# Substitutions in a nanobody against a Bacteroidales sorting domain

The target is a secretion system C-terminal sorting domain-containing protein from Bacteroidales, possibly just one domain of it: MEKNIQIYPNPTKGRLKVEIAGYENSDRCILRIYNASGQQIFSTHATSSRTELDLSSRANGIYILYISLNDRETTWKIIKK

The starting binder is a 119-residue nanobody: QVKLQESGGGLVQPGESLTLSCAVSVRGLRIIDMGWYRQAPGKQREMVASIFLDGSTEYLDSVKGRFTVSRDNTKNTVKLQMNSLKPEDTAIYYCNALAFRALTIYSYWGQGTQVTVSS

Modelled complex:
């Protein structure tokens, strides 16, 4: 099954979801968020097709979401307002 | 412009130790995260250990207590101390570095070093 990543809402007021279409329990998925200075603010692993991320306590601005899904690496610009 | 050079792999007996080292040569990019991945024949590549700029670490559950990752930010090197090696640890070990510039993350990989633990 082909796997597709969707991240929403973007911009976000703090909460966002990472949805992986075609997710399987054997998938290895690392999610990391960095601020605009490149500092990692948290790291987690997906355990289902949907992972909720919460930036509500963080400053407004641009964040970078790094996703490694079965060694396929993508980065996403997240706008928190 | 970014080069990763692994060293330290080899053939060992169960219970022995190895230290892997990776030198990261970079210009114009800030290295943020470093780590080690491994891939055994017929398996997917898996994260073994990661070490972040603040010194915090993350480990694969099966290596916790046996493996220790460390980094030297002055030399941009990352090391993996592997103790109490088991045949199940046999794999090609890859160095990985994430670099940051202009709100973009770049991922770089070494060519890998073989670790073989005799059964």
């Amino acid at each position: 099954m082909e796997k597709n990543i969707q991240i929403y809402p973007n911009p976000t007021k703090g909460r966002l979801k990472v949805e992986i279409a075609g997710y399987e329990n054997s998938d290895r998925c690392i999610l990391r968020i960095y601020n605009a200075s490149g500092q990692q603010i948290f790291s987690t692993h997906a355990t289902s097709s949907r992972t909720e991320l919460d930036l509500s306590s963080r400053a407004n601005g641009i964040y970078i979401l790094y996703i490694s899904l079965n060694d396929r690496e993508t980065t996403w610009k997240i706008i928190k307002k | 412009q970014v080069k990763l050079q692994e060293s330290g792999g080899g053939l060992v007996q169960p219970g022995e130790s190895l230290t892997l080292s990776c030198a990261v040569s970079v210009r114009g990019l800030r290295i943020i995260d470093m780590g080690w991945y491994r891939q055994a024949p017929g398996k997917q590549r898996e994260m073994v250990a990661s070490i972040f700029l603040d010194g915090s670490t993350e480990y694969l559950d099966s290596v916790k207590g046996r493996f220790t990752v460390s980094r030297d930010n002055t030399k941009n090197t990352v090391k993996l101390q592997m103790n109490s090696l088991k045949p199940e640890d046999t794999a090609i070990y890859y160095c990985n570095a994430l670099a940051f510039r202009a709100l973009t993350i770049y991922s770089y990989w070494g060519q890998g070093t073989q670790v073989t633990v005799s059964s």

The site spans target strands carrying R32, Y34, I64, Y66 and E73, plus neighbouring loops, including A36 to G38. Numbering is sequential along each chain, without an antibody scheme. Every structure and binding outcome here is computed, and nothing has been measured. Each trial modifies the working design, meaning the best so far, and is compared with it.

## Around target R32 and the adjoining loop

Trial 1 combines D33E in CDR1 with S50W in CDR2. D33 forms a salt bridge with target R32 and a hydrogen bond with target Y34, while S50 hydrogen-bonds to that same arginine. The pair is predicted to hurt binding. E33 keeps its partners and adds target Q40, but W50 only grazes the arginine, which loses its contacts with binder F52 and E58. The bulky indole may be crowding this polar cluster.

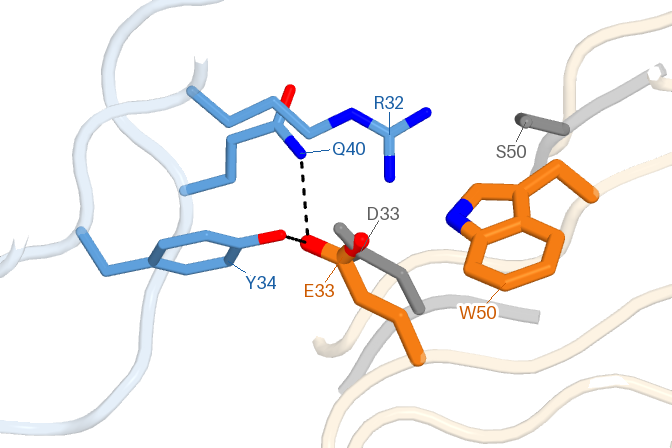
D33E and S50W near target R32, Y34 and Q40, with old side chains gray, new ones orange and target residues blue. The close-ups each come from a single predicted structure, whose polar contacts are dashed; the discussion ignores those that don't recur across predictions.

Trial 2 makes F52A, removing a CDR2 ring that lies against target R32 and Q40. The binder is predicted to bind better, and this becomes the working design. A52 still touches target Q40, binder D33 gains a hydrogen bond to it, and binder I32 reaches target G38, although framework W109 loses its hydrogen bond to target E73. The smaller residue probably lets CDR1 settle closer.

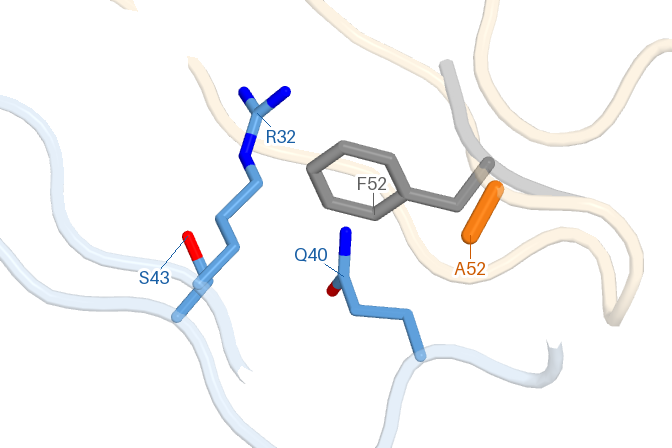
F52A with target R32, Q40 and S43.

Trial 3 brings together E58Y, F100Y and L103I. In CDR2, E58 pairs with target R32 and hydrogen-bonds to target S43 and H45. In CDR3, F100 covers target A36 to G38, and L103 touches target A36, I62 and I64. The binder is expected to bind much less tightly. Y58 merely rests against the histidine, Y100 hydrogen-bonds to the target A36 backbone, and I103 retains only target I64. The lost salt bridge and reduced packing are both plausible causes.

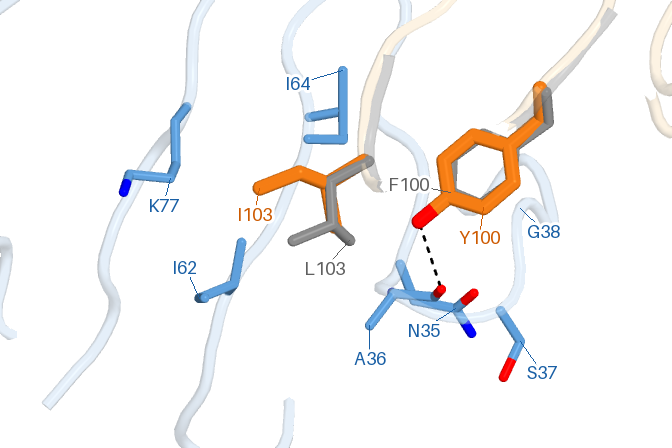
F100Y and L103I beside target A36 to G38, I62 and I64.

Trial 4 pairs L53M with I105V. L53 in CDR2 just brushes target G38, whereas I105 in CDR3 sits among target Y34, I64, Y66 and T75. Predicted affinity is retained, and the working design stays. M53 remains peripheral. V105 loses target I64 but keeps both tyrosines and makes a backbone hydrogen bond to target T75, so a slightly smaller branched residue seems tolerable.

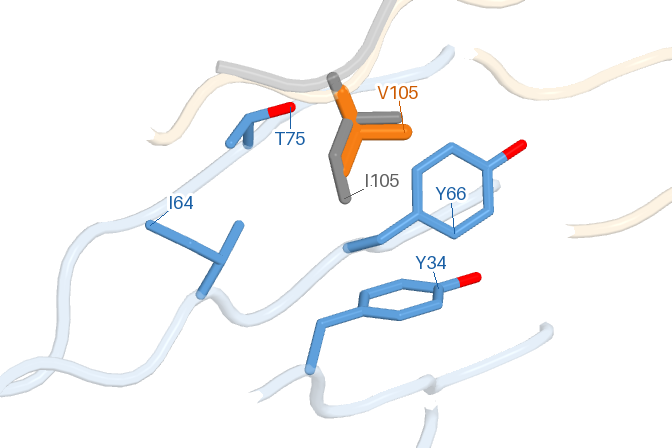
I105V among target Y34, I64, Y66 and T75.

Trial 5 tries E58R and F100P, replacing the acid paired with target R32 and the ring over target A36 to G38. What this produces is far weaker predicted binding, with no reliable docking arrangement. Arginine would face another positive charge, and proline would remove the ring while constraining CDR3. Either could be responsible.

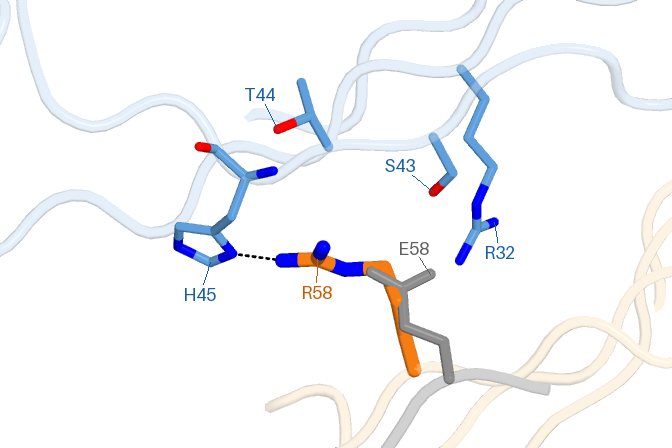
E58R near target R32, S43, T44 and H45.

## CDR1 and the face around target Y34

Trial 6 makes R30L, where the CDR1 arginine hydrogen-bonds to the backbone of target S37. Predicted binding strength seems level with the working design, which is kept. Leucine makes only glancing contact there, suggesting that the hydrogen bond contributes little.

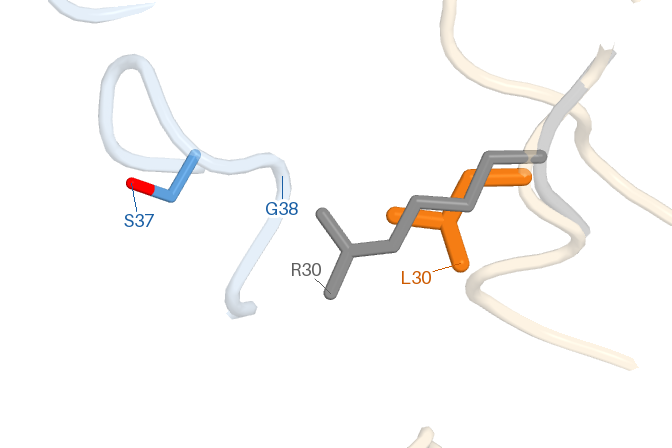
R30L beside target S37 and G38.

Trial 7 combines D33N and D54G. D33 has its salt bridge to target R32 and hydrogen bonds to target Y34 and Q40, while D54 in CDR2 has no consistent partner. The pair is predicted to help binding, and both are carried forward. N33 gives up the salt bridge but keeps the hydrogen bonds, G54 makes no steady contact, and binder F100 now reaches target I64. A neutral amide may be cheaper to bury, or glycine may relax the CDR2 turn.

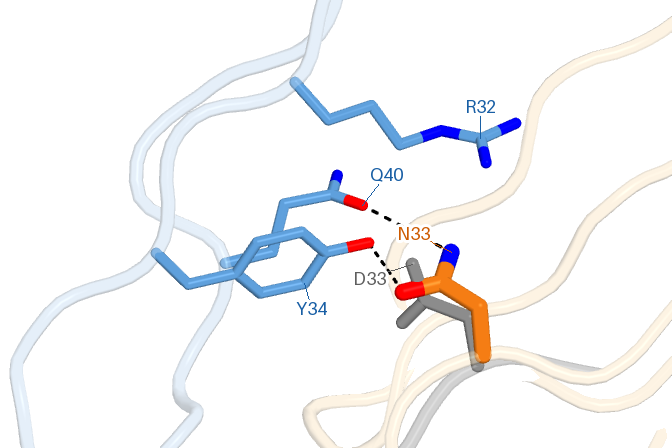
D33N with target R32, Y34 and Q40.

Trial 8 revisits R30L on this new background, where the arginine still bonds to the target S37 backbone. The binder is predicted to bind equally well, so R30 stays. Leucine again skims the serine, and framework R45 picks up contact with target D71. The hydrogen bond again looks dispensable.

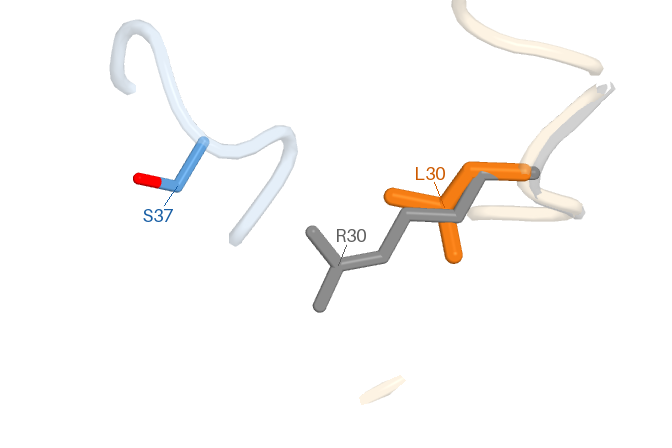
R30L next to target S37.

Trial 9 makes N33K, L98S and S107M. N33 hydrogen-bonds to target Y34 and Q40. In CDR3, L98 leans on target Y66 and S107 hydrogen-bonds to target E73. The binder is expected to bind far less tightly, and no dependable complex emerges. Lysine could repel target R32, serine offers little hydrophobic surface, and methionine lacks the hydroxyl, so the cause cannot be singled out.

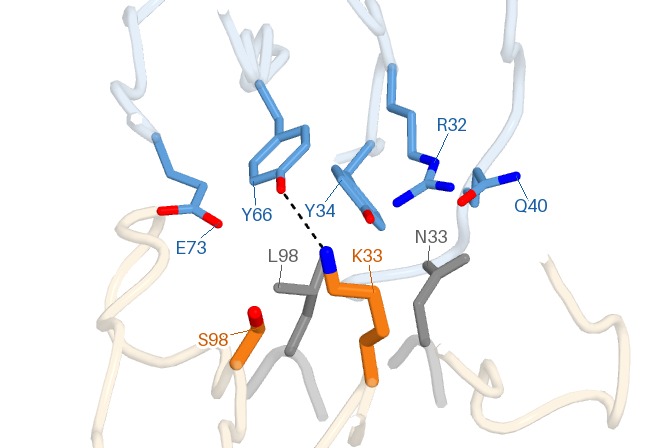
N33K and L98S near target R32, Y34, Q40, Y66 and E73.

Trial 10 pairs R30S with L98M, changing the residues that meet target S37 and Y66, respectively. Predicted affinity is diminished. S30 has no stable contact, while M98 touches both target Y34 and Y66. Since leucine is tolerated at position 30, the more flexible methionine is the likelier cause, despite its added contact.

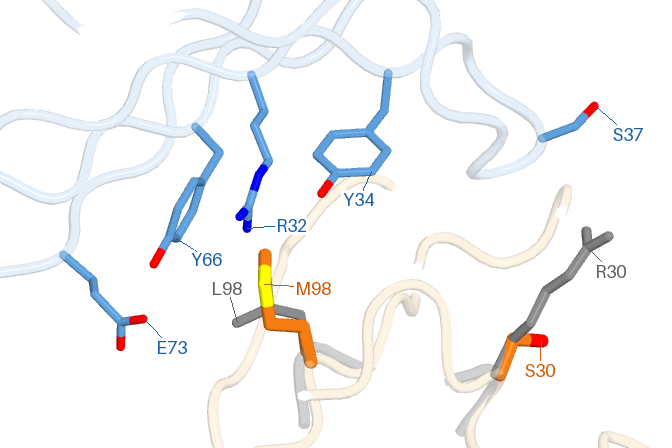
L98M and R30S with target Y34, S37 and Y66.

Trial 11 tries N33E and L98Y, replacing the amide bonded to target Y34 and Q40 and the leucine against target Y66. The result is much weaker predicted binding, without a trustworthy pose. Glutamate at 33 still docks in trial 1, on an earlier background, so suspicion falls more on fitting a large ring at 98.

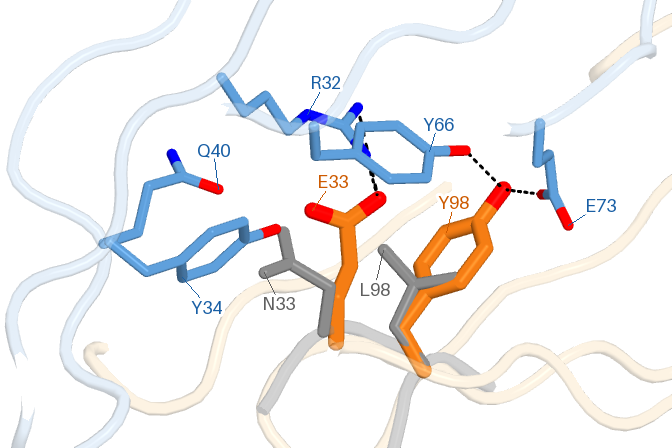
L98Y and N33E near target R32, Y34, Q40 and Y66.

## The hydrophobic patch and the loops facing it

Trial 12 combines I32F, L103M and I105W. Binder I32 touches target Y34 and G38, L103 touches target A36 and I62, and I105 nestles among target Y34, I64, Y66 and T75. Predicted binding strength seems far lower than for the working design, and the placement becomes uncertain. Two new aromatic rings around target Y34 may overfill the space.

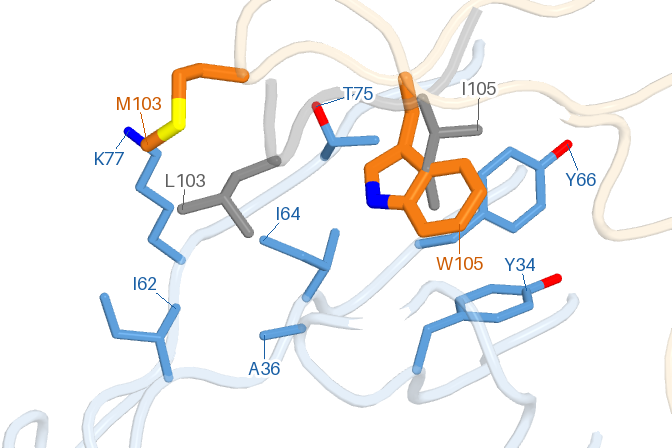
I105W and L103M, laid onto the earlier design's pose, with target Y34, A36, I62, I64 and Y66.

Trial 13 makes L103I and T104H. L103 contacts target A36 and I62, and its neighbour T104 has no regular partner. The pair is predicted to hurt binding. I103 touches only target I64, as in trial 3, and H104 adds no steady contact. Branching nearer the backbone may cost leucine's reach, though the histidine could also matter.

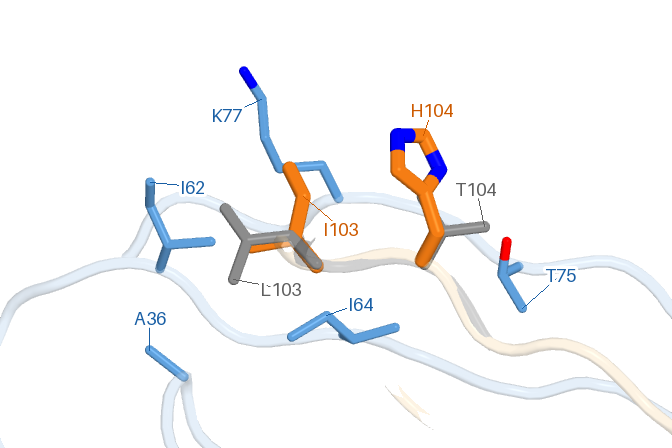
L103I and T104H near target A36, I62, I64 and T75.

Trial 14 introduces L29F in CDR1 with A99L and A102D in CDR3, all at positions without steady target contact. The binder is predicted to bind better, and all three join the working design. None of the new residues engages the target consistently, and binder N33 loses its contacts with target Y34 and Q40. The contacts do not explain this gain, though altered loop shape might.

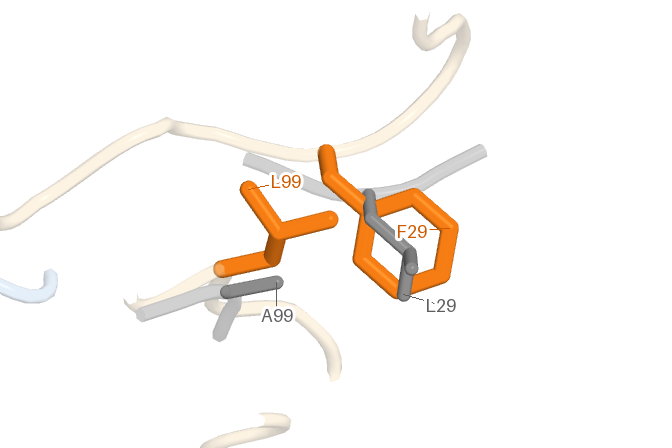
L29F and A99L, with no target residue close enough to be drawn.

Trial 15 pairs S50Q with I105Y. S50 hydrogen-bonds to target R32, and I105 occupies the patch formed by target Y34, I64, Y66 and T75. The binder is expected to bind much less tightly, with no convincing docked model. Both positions grow, and crowding would be consistent with the tryptophan variants in trials 1 and 12.

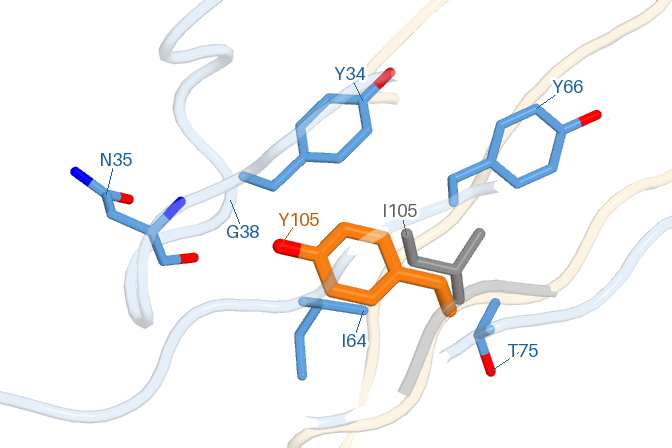
I105Y, laid onto the earlier design's pose, with target Y34, I64, Y66 and T75.

## Along the target loop from A36 to G38

Trial 16 makes F100S alone, replacing the ring lying across target A36, S37 and G38. Predicted affinity is sharply diminished. Serine holds no steady contact, binder I105 loses target Y66, and framework M47 loses target I30. The phenyl ring appears to help seat the wider interface.

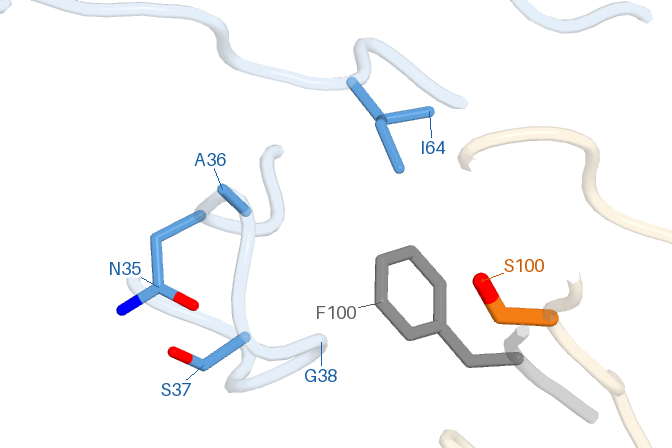
F100S beside target A36, S37, G38 and I64.

Trial 17 combines S50G, F100T and I105V, altering the hydrogen bond to target R32, the ring over the target loop and the isoleucine against target Y34 and Y66. What this produces is far weaker predicted binding. G50 loses its partner, T100 only grazes target I64, and V105 keeps just target I64 and T75. Given trials 4 and 16, losing the ring is the leading suspect.

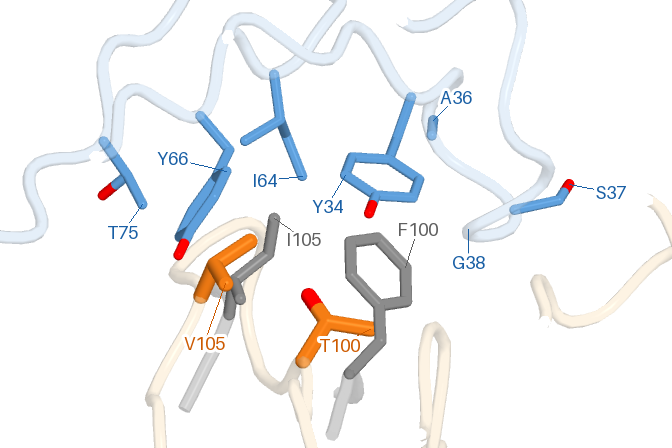
I105V and F100T with target Y34, A36 to G38, I64, Y66 and T75.

Trial 18 tries F100W and S107D, where F100 covers target A36 to G38 and S107 hydrogen-bonds to target E73. Predicted binding strength seems far below the working design's. W100 keeps the loop contacts and adds target Y34 and I64, but D107 puts a negative charge beside the target glutamate. Repulsion is a likely cause, although tryptophan is not tested alone.

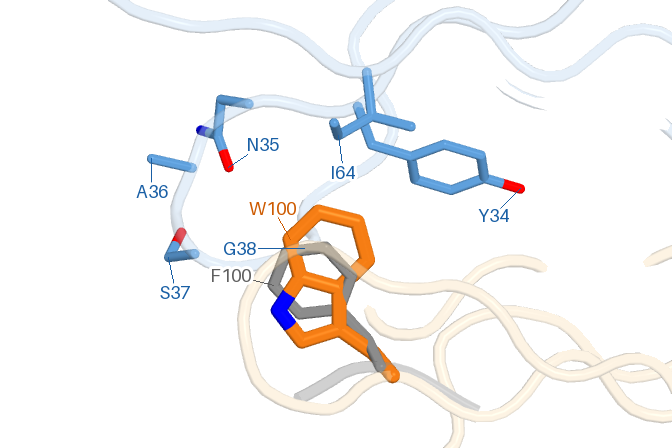
F100W with target Y34, A36 to G38 and I64.

Trial 19 makes R30T, replacing the arginine bonded to the target S37 backbone. This is predicted neither to help nor to hurt binding, and the working design stays. Threonine makes no lasting contact, further suggesting that this hydrogen bond is optional.

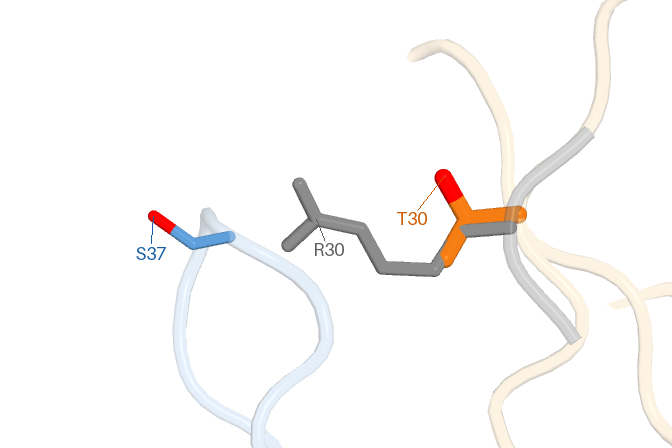
R30T beside target S37.

## What this target wants

The best design comes from trial 14 and carries L29F, D33N, F52A, D54G, A99L and A102D. Its interface is confidently modelled, and it is predicted to bind far better than the start.

Final sequence: QVKLQESGGGLVQPGESLTLSCAVSVRGFRIINMGWYRQAPGKQREMVASIALGGSTEYLDSVKGRFTVSRDNTKNTVKLQMNSLKPEDTAIYYCNALLFRDLTIYSYWGQGTQVTVSS

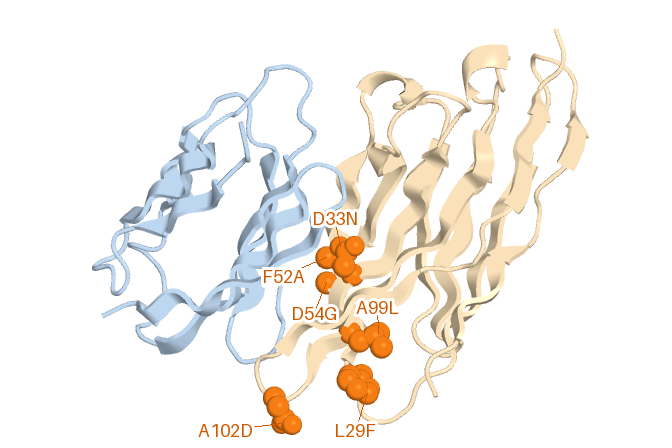
The final complex, with the target pale blue, the binder pale orange and side chains that differ from the start as orange spheres.

The predictions favor phenylalanine at binder position 100, over target A36 to G38. Around it, they favor aliphatic side chains: I32 against target Y34, L98 against target Y66, L103 against target A36 and I62, and I105, or possibly valine, between the tyrosines and target I64. On the polar side, they favor small S50 and acidic E58 for target R32, and the S107 hydroxyl for target E73, with W109 alongside. Alanine is preferred over phenylalanine at 52, position 30 is fairly permissive, and position 33 need not supply a salt bridge.

Avoid shrinking F100 to a small polar residue. Bulky groups at 50, 98 or 105, positive charge facing target R32 and negative charge facing target E73 also look unfavorable, though that evidence comes from combined substitutions.